Mutating a minibinder against a Rhodocyclales histidine phosphatase family protein

The target, possibly one domain of the full protein: MNLILWRHAEAIDLGTPVTPGCKRDLERKLTDRGLIQAADTARWLRKHVKRDYRVICSPALRALQTAKAFSDTPEIIEALCPLADASHVLGAINWPQGKDVIVVGHQPWIGRIASLLLSGHEQDWSVKKSSIWWLSHRLRKQESHEKAQTVLRLVLPPDLIG

The starting binder, 85 residues: MKKKELKLYEEIVKEYKKLKKENPDDDNLEDYAYLLDELLTNAGEAKENGKKPDEKDKKKILDLAKFLDDRTEKLSKEFIKEVFQ

Modelled complex:
């Protein structure tokens, strides 16, 4: 299984926290710079990623807008919400037996998925906005056993693309 | 929110403003602050309405507060004591 983790691009800041009960976080849209970041990452993905990848995103507007730079019809998955747990997201994508997938989502769970899969421990790894982490699950033969292995193919921030 | 919880919440907001001012290039501050704000305000609203806050949110509050800084974590622990019983 191949997994591309894509953190949403730069989003607007609505200022200080708002009156209780307001849903303003999920409504935060991309900035003009965020739109450029997402477009640059999407352009790179179209050159290097086959079209048969499933494209899924968080219900947050900033994640949907990021995903729409690459796919006209990204699938919105509630399990990818900003407050999701890394283990719950992995379950939602059926890691490691699922389809090849691009996941547009959030910190901290993107960095926690990356660290869990690469090191065996959930850690708060840094992931920049609109960057991608491309991971592959494979079976490696060793002597008398097959060993599951996760390989990091690349990390790409958008400012190195454009 | 009651007077004591509101003071702790306002101090958390003040600490966030300081962190953002001092760390303008930190990509995580606003995203984590919005998540922490949602959890704190939801918990405060539940208590004000005579309901028990969601116990699963305690761990999330502390995890997000620890990401921000040590002072926010201390303030959030005091907030939890006032709001979660």
């Amino acid at each position: 299984m191949n997994l591309i983790l894509w953190r949403h691009a730069e989003a607007i800041d609505l200022g200080t926290p708002v009156t209780p009960g307001c849903k303003r976080d999920l409504e935060r849209k991309l900035t003009d710079r965020g739109l450029i970041q997402a477009a640059d990452t999407a352009r790179w993905l179209r050159k290097h990623v086959k079209r048969d990848y499933r494209v899924i995103c968080s219900p947050a507007l900033r994640a949907l807008q990021t995903a729409k730079a690459f796919s006209d019809t990204p699938e919105i998955i509630e399990a990818l919400c900003p407050l999701a747990d890394a283990s719950h997201v992995l379950g939602a994508i059926n890691w490691p037996q699922g389809k090849d997938v691009i996941v547009v989502g959030h910190q901290p769970w993107i960095g926690r998925i990356a660290s869990l899969l690469l090191s065996g421990h959930e850690q708060d790894w840094s992931v920049k906005k609109s960057s991608i982490w491309w991971l592959s699950h494979r079976l490696r033969k060793q002597e008398s056993h097959e060993k599951a292995q996760t390989v990091l193919r690349l990390v790409l921030p958008p400012d190195l693309i454009g | 929110m009651k007077k004591k919880e509101l003071k702790l919440y306002e101090e958390i907001v003040k600490e966030y403003k300081k962190l953002k001012k001092e760390n303008p290039d930190d990509d995580n501050l606003e995203d984590y602050a919005y998540l922490l704000d949602e959890l704190l305000t939801n918990a405060g609203e539940a208590k004000e309405n005579g309901k028990k806050p969601d116990e699963k949110d305690k761990k999330k509050i502390l995890d997000l507060a620890k990401f921000l800084d040590d002072r926010t974590e201390k303030l959030s622990k005091e907030f939890i004591k006032e709001v979660f019983q």

The site was mostly loops, including the target's stretch from H8 onward and its L83, with positive charge from R7, R28 and K129. The binder faced it mainly with helix 2, flanked by helices 1 and 3. Nothing was measured in a lab, so all structures and outcomes here are computed. Mutations always refer to the binder, and each round was compared with the running best, initially the starting design.

Round 1 tried K17Q/Y34V, and the modelled interaction got much weaker. Binder Y34, on helix 2, had hydrogen bonded to target D13 and the backbone of L14 and G15 while packing against L14, D25 and R28. Valine has neither the reach nor the hydroxyl for that, which makes it a likelier cause than the change at K17, a helix 1 residue that only grazed target T16. The variant had no reliable docked structure, so its new contacts are unknown. The same holds for every large loss described here, and explanations for those are inferences from the old contacts.

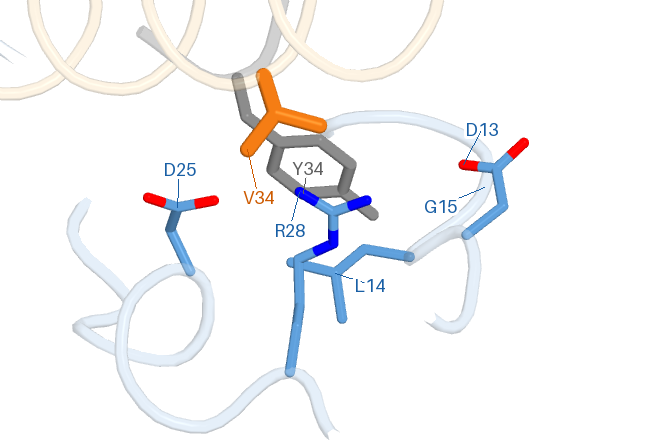
Y34V near target D13, L14, G15, D25 and R28, with the old side chain gray, the new one orange and target residues blue. The close-ups each come from a single predicted structure, whose polar contacts are dashed; the text follows the consensus of the predictions, so the two can differ.

In round 2, Y9F/Y34R/L35S greatly reduced predicted binding. Arginine is long enough to replace the tyrosine, but would bring positive charge near target R28. Serine at 35 would give up the leucine's hydrophobic contact with target P82 and L83. Binder Y9 only brushed target P17 and V18, so I would suspect the helix 2 changes first.

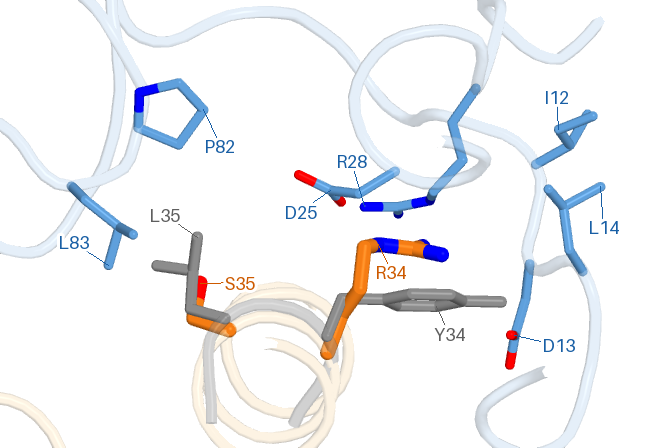
Y34R/L35S overlaid on the earlier pose, with target D13, R28, P82 and L83.

Round 3, T41I/L64Y, was predicted to impair binding severely. Binder T41 on helix 2 had no persistent target contact, and L64 on helix 3 hardly reached target L83, so the contacts don't explain this. Larger side chains may have crowded the interface or the binder's own helices.

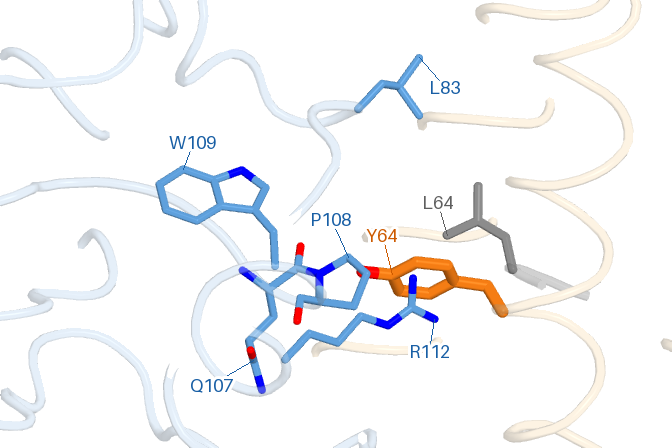
L64Y overlaid on the earlier pose, near target L83, P108 and R112.

Round 4 brought V13Y/Y16E/D31R, computed to be highly unfavorable. Binder D31, on helix 2, had formed salt bridges with target R7, R28 and K129 and a hydrogen bond with H8. An arginine among those positive groups would probably turn attraction into repulsion. The two helix 1 positions had only marginal contacts, with target T16 and D13 respectively.

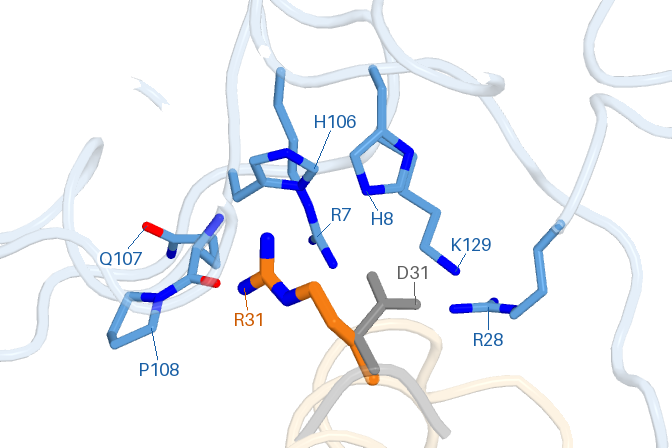
D31R overlaid on the earlier pose, among target R7, H8, R28 and K129.

With D27W/Y34S in round 5, the modelled interaction became far weaker. Binder D27, in the loop before helix 2, had hydrogen bonded through its backbone to target R7 and K129. Tryptophan keeps those backbone atoms but might distort the loop, and it removes a negative charge. Serine at 34 has a hydroxyl, though presumably too close to the helix to reach the tyrosine's partners.

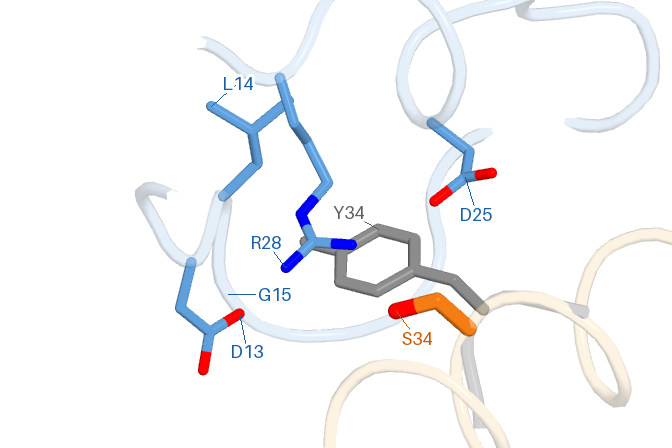
Y34S overlaid on the earlier pose, with target D13, L14 and R28.

Round 6 tried V13M/E30Q/T41S, and predicted binding improved. Binder E30 on helix 2 had made a salt bridge with target K129 but also sat against the like-charged D13. Neutral Q30 gave up the salt bridge and hydrogen bonded to target D13 and the backbone of I12, plausibly a good trade. M13 reached target P17, while S41 packed against P20 and hydrogen bonded to the backbone of G21. Binder M1, L6 and Y9 also settled against target P20, although Y34 lost its hydrogen bond to D13. No single mutation can take the credit, and all three entered the running best.

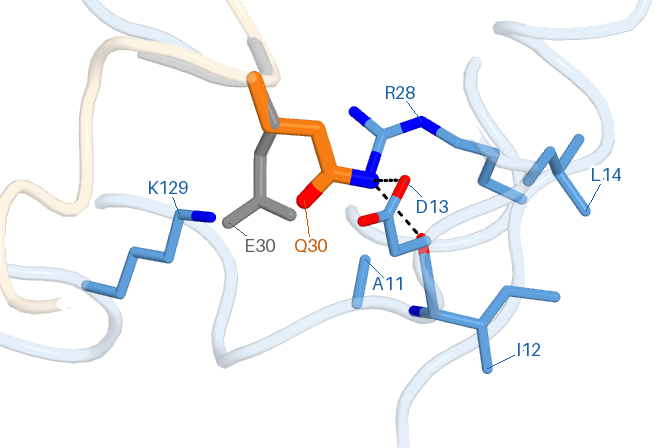
E30Q beside target I12, D13, R28 and K129.

In round 7, E38Y/Q85N was predicted to destabilize the complex greatly. Binder E38, on helix 2, lay against target L83. Tyrosine might seem a natural partner for leucine, but its rigid ring may not fit where the flexible glutamate did. Binder Q85, at the chain's end, had no lasting target contact.

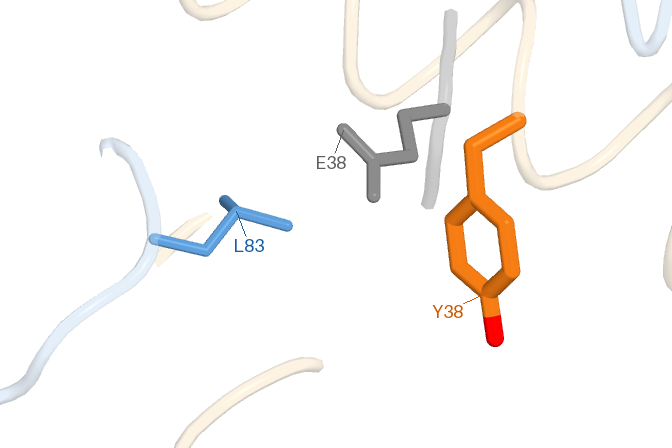
E38Y overlaid on the earlier pose, next to target L83.

Round 8 made D31E/Y32F, and predicted binding fell sharply. Glutamate keeps the charge at 31 but adds a methylene, which could misplace the carboxylate among target R7, R28 and K129. Neighboring binder Y32 had packed against target Q107 and P108, and phenylalanine removes only its hydroxyl. Either change, however conservative it looks, could be responsible.

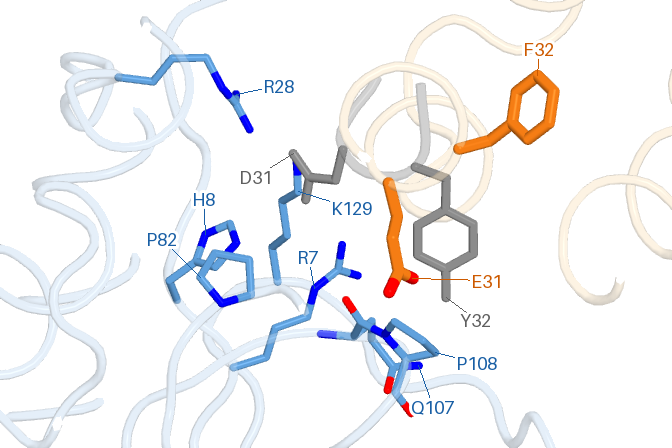
D31E/Y32F overlaid on the earlier pose, with target R7, R28, Q107, P108 and K129.

Round 9, Q30P/L35F, was computed to be very unfavorable. Proline cannot make the glutamine's hydrogen bonds to target I12 and D13, and it may alter the start of helix 2. Phenylalanine at 35 stays hydrophobic but may be too bulky against target P82 and L83. Together with the earlier serine, that hints that leucine is about the size this spot accepts.

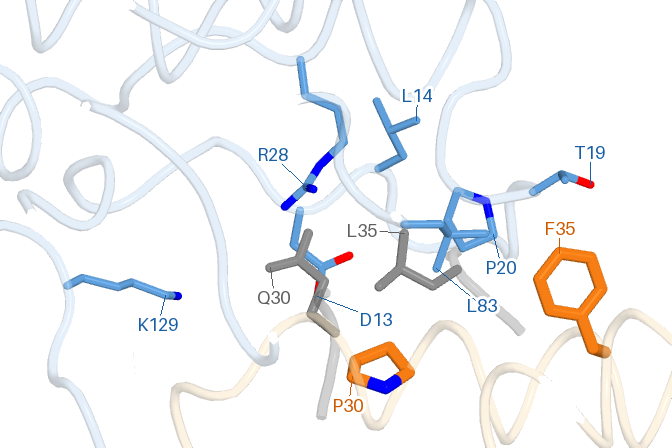
Q30P/L35F with target D13, R28, L83 and K129.

In round 10, K17E/K51E made the modelled interaction stronger. Where the lysine had scarcely met target T16, binder E17 packed against it and formed a hydrogen bond, carboxylates being good acceptors. E51, in a loop, stayed clear of the target as K51 had. Both mutations also made the binder more negative, which may suit the site's basic residues. The pair was carried into the running best.

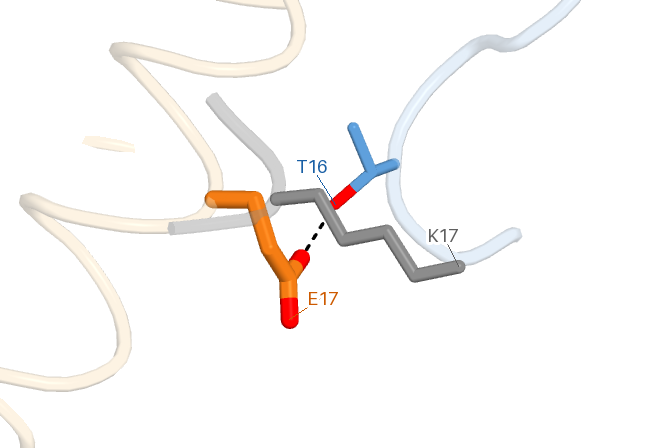
K17E beside target T16.

Round 11 combined E38Y/F67L/K77E and was predicted to impair binding heavily. The tyrosine again replaced a glutamate resting on target L83. Binder F67, on helix 3, had packed against target D124, which the smaller leucine may not reach. K77 on helix 4 had no regular target contact. A second loss with Y38 adds suspicion without isolating it.

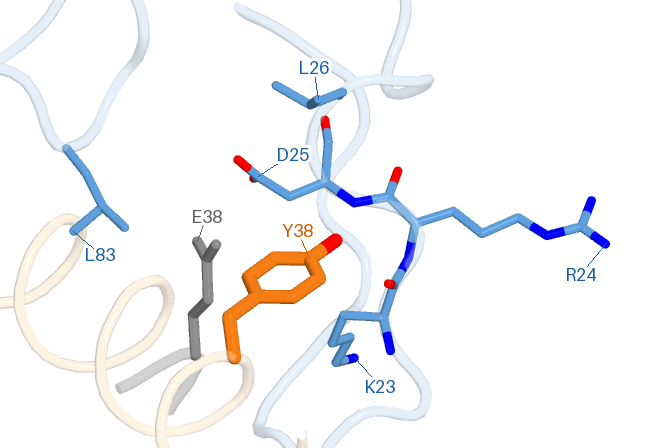
E38Y overlaid on the earlier pose, near target K23, D25 and L83.

For L64M/F67L in round 12, predicted binding was much reduced. Binder L64 was only just in touch with target P108, and F67 lay on D124. Such modest contacts don't readily explain so large a drop. These residues sit about a turn apart on helix 3 and may also brace the binder's fold.

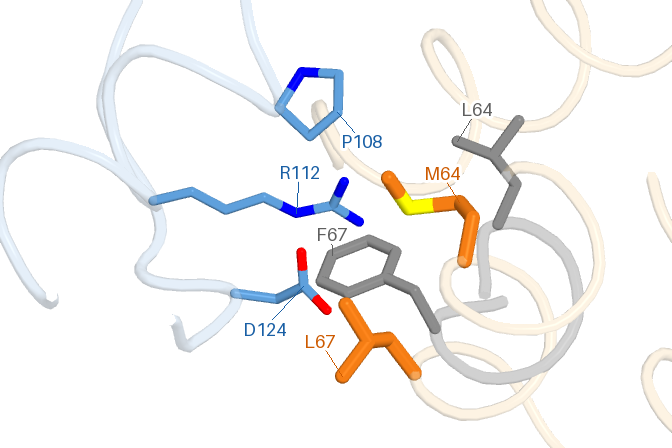
L64M/F67L overlaid on the earlier pose, with target P108, R112 and D124.

Round 13 tried M13V/Q30I/F67L, which was predicted to destabilize the complex severely. Returning to valine probably surrendered the methionine's contact with target P17. Binder Q30 was by then hydrogen bonding to target D13, R28 and K129, which an isoleucine side chain cannot do. F67L was present too, so there were three plausible causes.

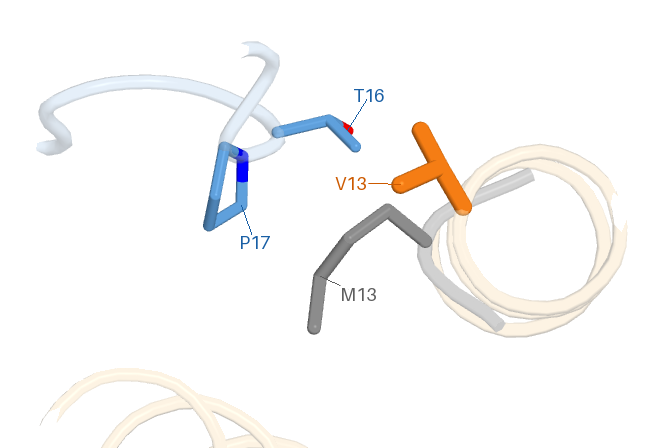
M13V overlaid on the earlier pose, beside target T16 and P17.

With Y32V/L39F in round 14, the modelled interaction weakened greatly. In the running best, binder Y32 packed against target P108 and D124 and hydrogen bonded to the latter. Valine lacks both ring and hydroxyl, and the hydroxyl was also missing from the earlier phenylalanine variant. Binder L39, on helix 2, rested on target L83, where a ring may be too large.

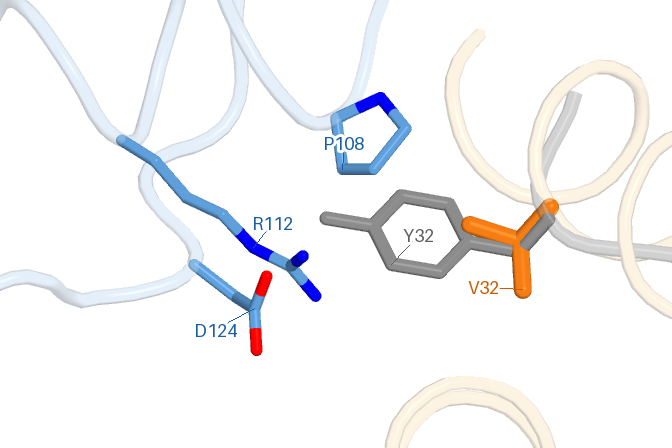
Y32V overlaid on the earlier pose, with target P108, R112 and D124.

Round 15, E17N/L39W/S41W, was computed to be strongly unfavorable. Asparagine is shorter than glutamate and uncharged, so it may have lost the bond to target T16. One tryptophan had to fit against target L83, and the other where a small serine met P20 and G21. Crowding seems likely, and would also fit the earlier losses with F39 and I41.

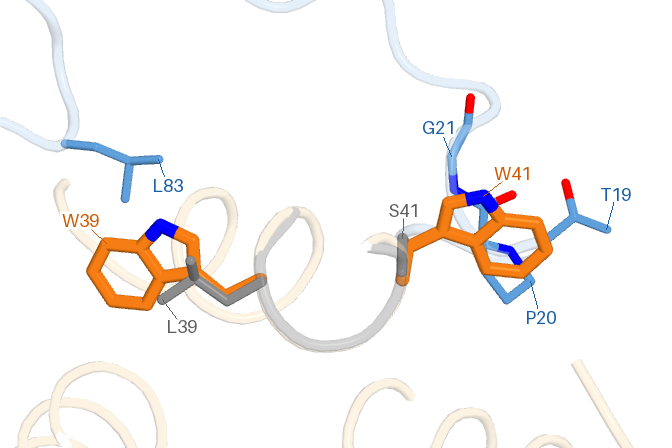
L39W/S41W overlaid on the earlier pose, near target P20, G21 and L83.

In round 16, D31E/E38R greatly reduced predicted binding. Binder D31 was then salt bridged to target R7 and packed against Q107, and the longer acid may again have fitted poorly. Arginine at 38 reversed the charge of a residue lying on target L83, undoing some of the binder's negative character. Neither mutation was tested alone.

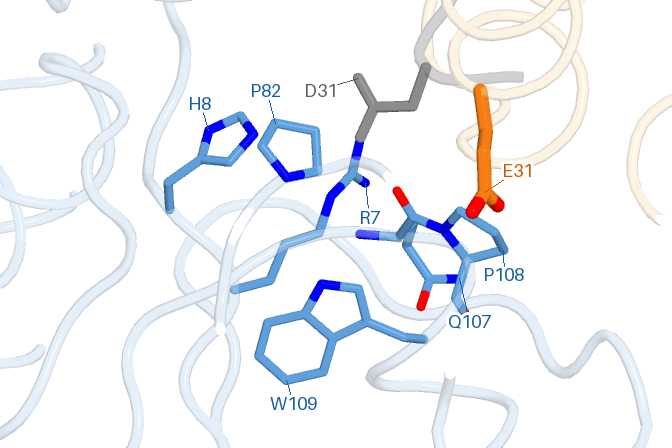
D31E overlaid on the earlier pose, with target R7, H8 and Q107.

Round 17 tried L19Q/G44I, which was predicted to improve binding. Binder G44 on helix 2 had made no stable target contact, whereas I44 packed against target P20, a suitable nonpolar partner. Replacing glycine may also have steadied the helix. Position 19 on helix 1 stayed off the target. Binder M1, Y16 and Y34 lost their packing against target P20, P17 and L14, respectively. The new isoleucine contact is the visible explanation, though Q19 may have contributed, and both were kept.

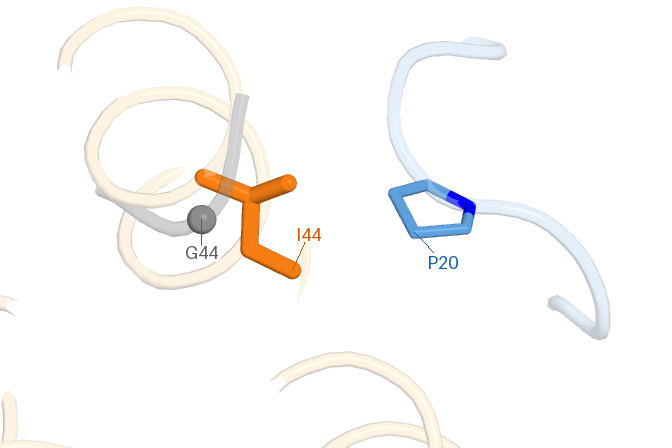
G44I beside target P20.

That variant was the overall best, carrying V13M/K17E/L19Q/E30Q/T41S/G44I/K51E. It had a confidently modelled interface and far better predicted binding than the start.

Its sequence: MKKKELKLYEEIMKEYEKQKKENPDDDNLQDYAYLLDELLSNAIEAKENGEKPDEKDKKKILDLAKFLDDRTEKLSKEFIKEVFQ

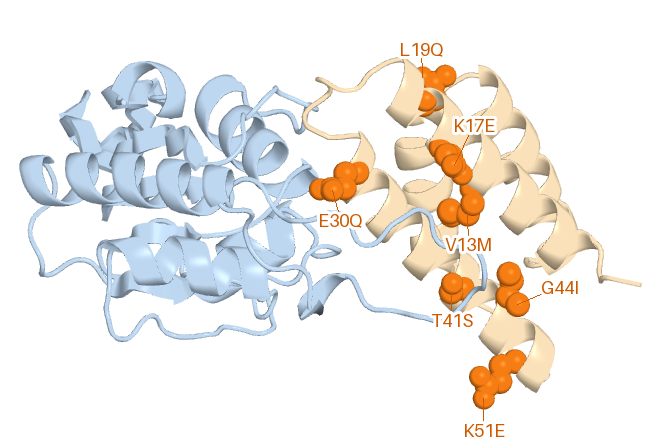
The whole final complex, target pale blue and binder pale orange, with side chains that differ from the start as orange spheres.

Since mutations always came in groups, the advice for any one position is an inference. The predictions favor a short acid at binder 31 facing target R7, R28 and K129, supported by binder D27 and N28. They favor a neutral hydrogen bonding side chain at 30, between target D13 and R28, and tyrosines at 32, against Q107 and P108, and at 34, reaching D13 and the L14 backbone. Around target L83 they favor binder L35, L39 and E38, with L64 and F67 left in place on helix 3.

The predicted gains gathered largely along the target's loop from T16 to G21, with methionine at binder 13, a small serine at 41 and isoleucine at 44. Glutamate at 17 belonged to a favorable pair, although its bond to target T16 was absent from the final model. The changes to avoid, on these predictions, are a positive or longer side chain at 31, losing either tyrosine, proline or isoleucine at 30, arginine at 38, bulk at 41, and aromatic rings at 35, 38 or 39.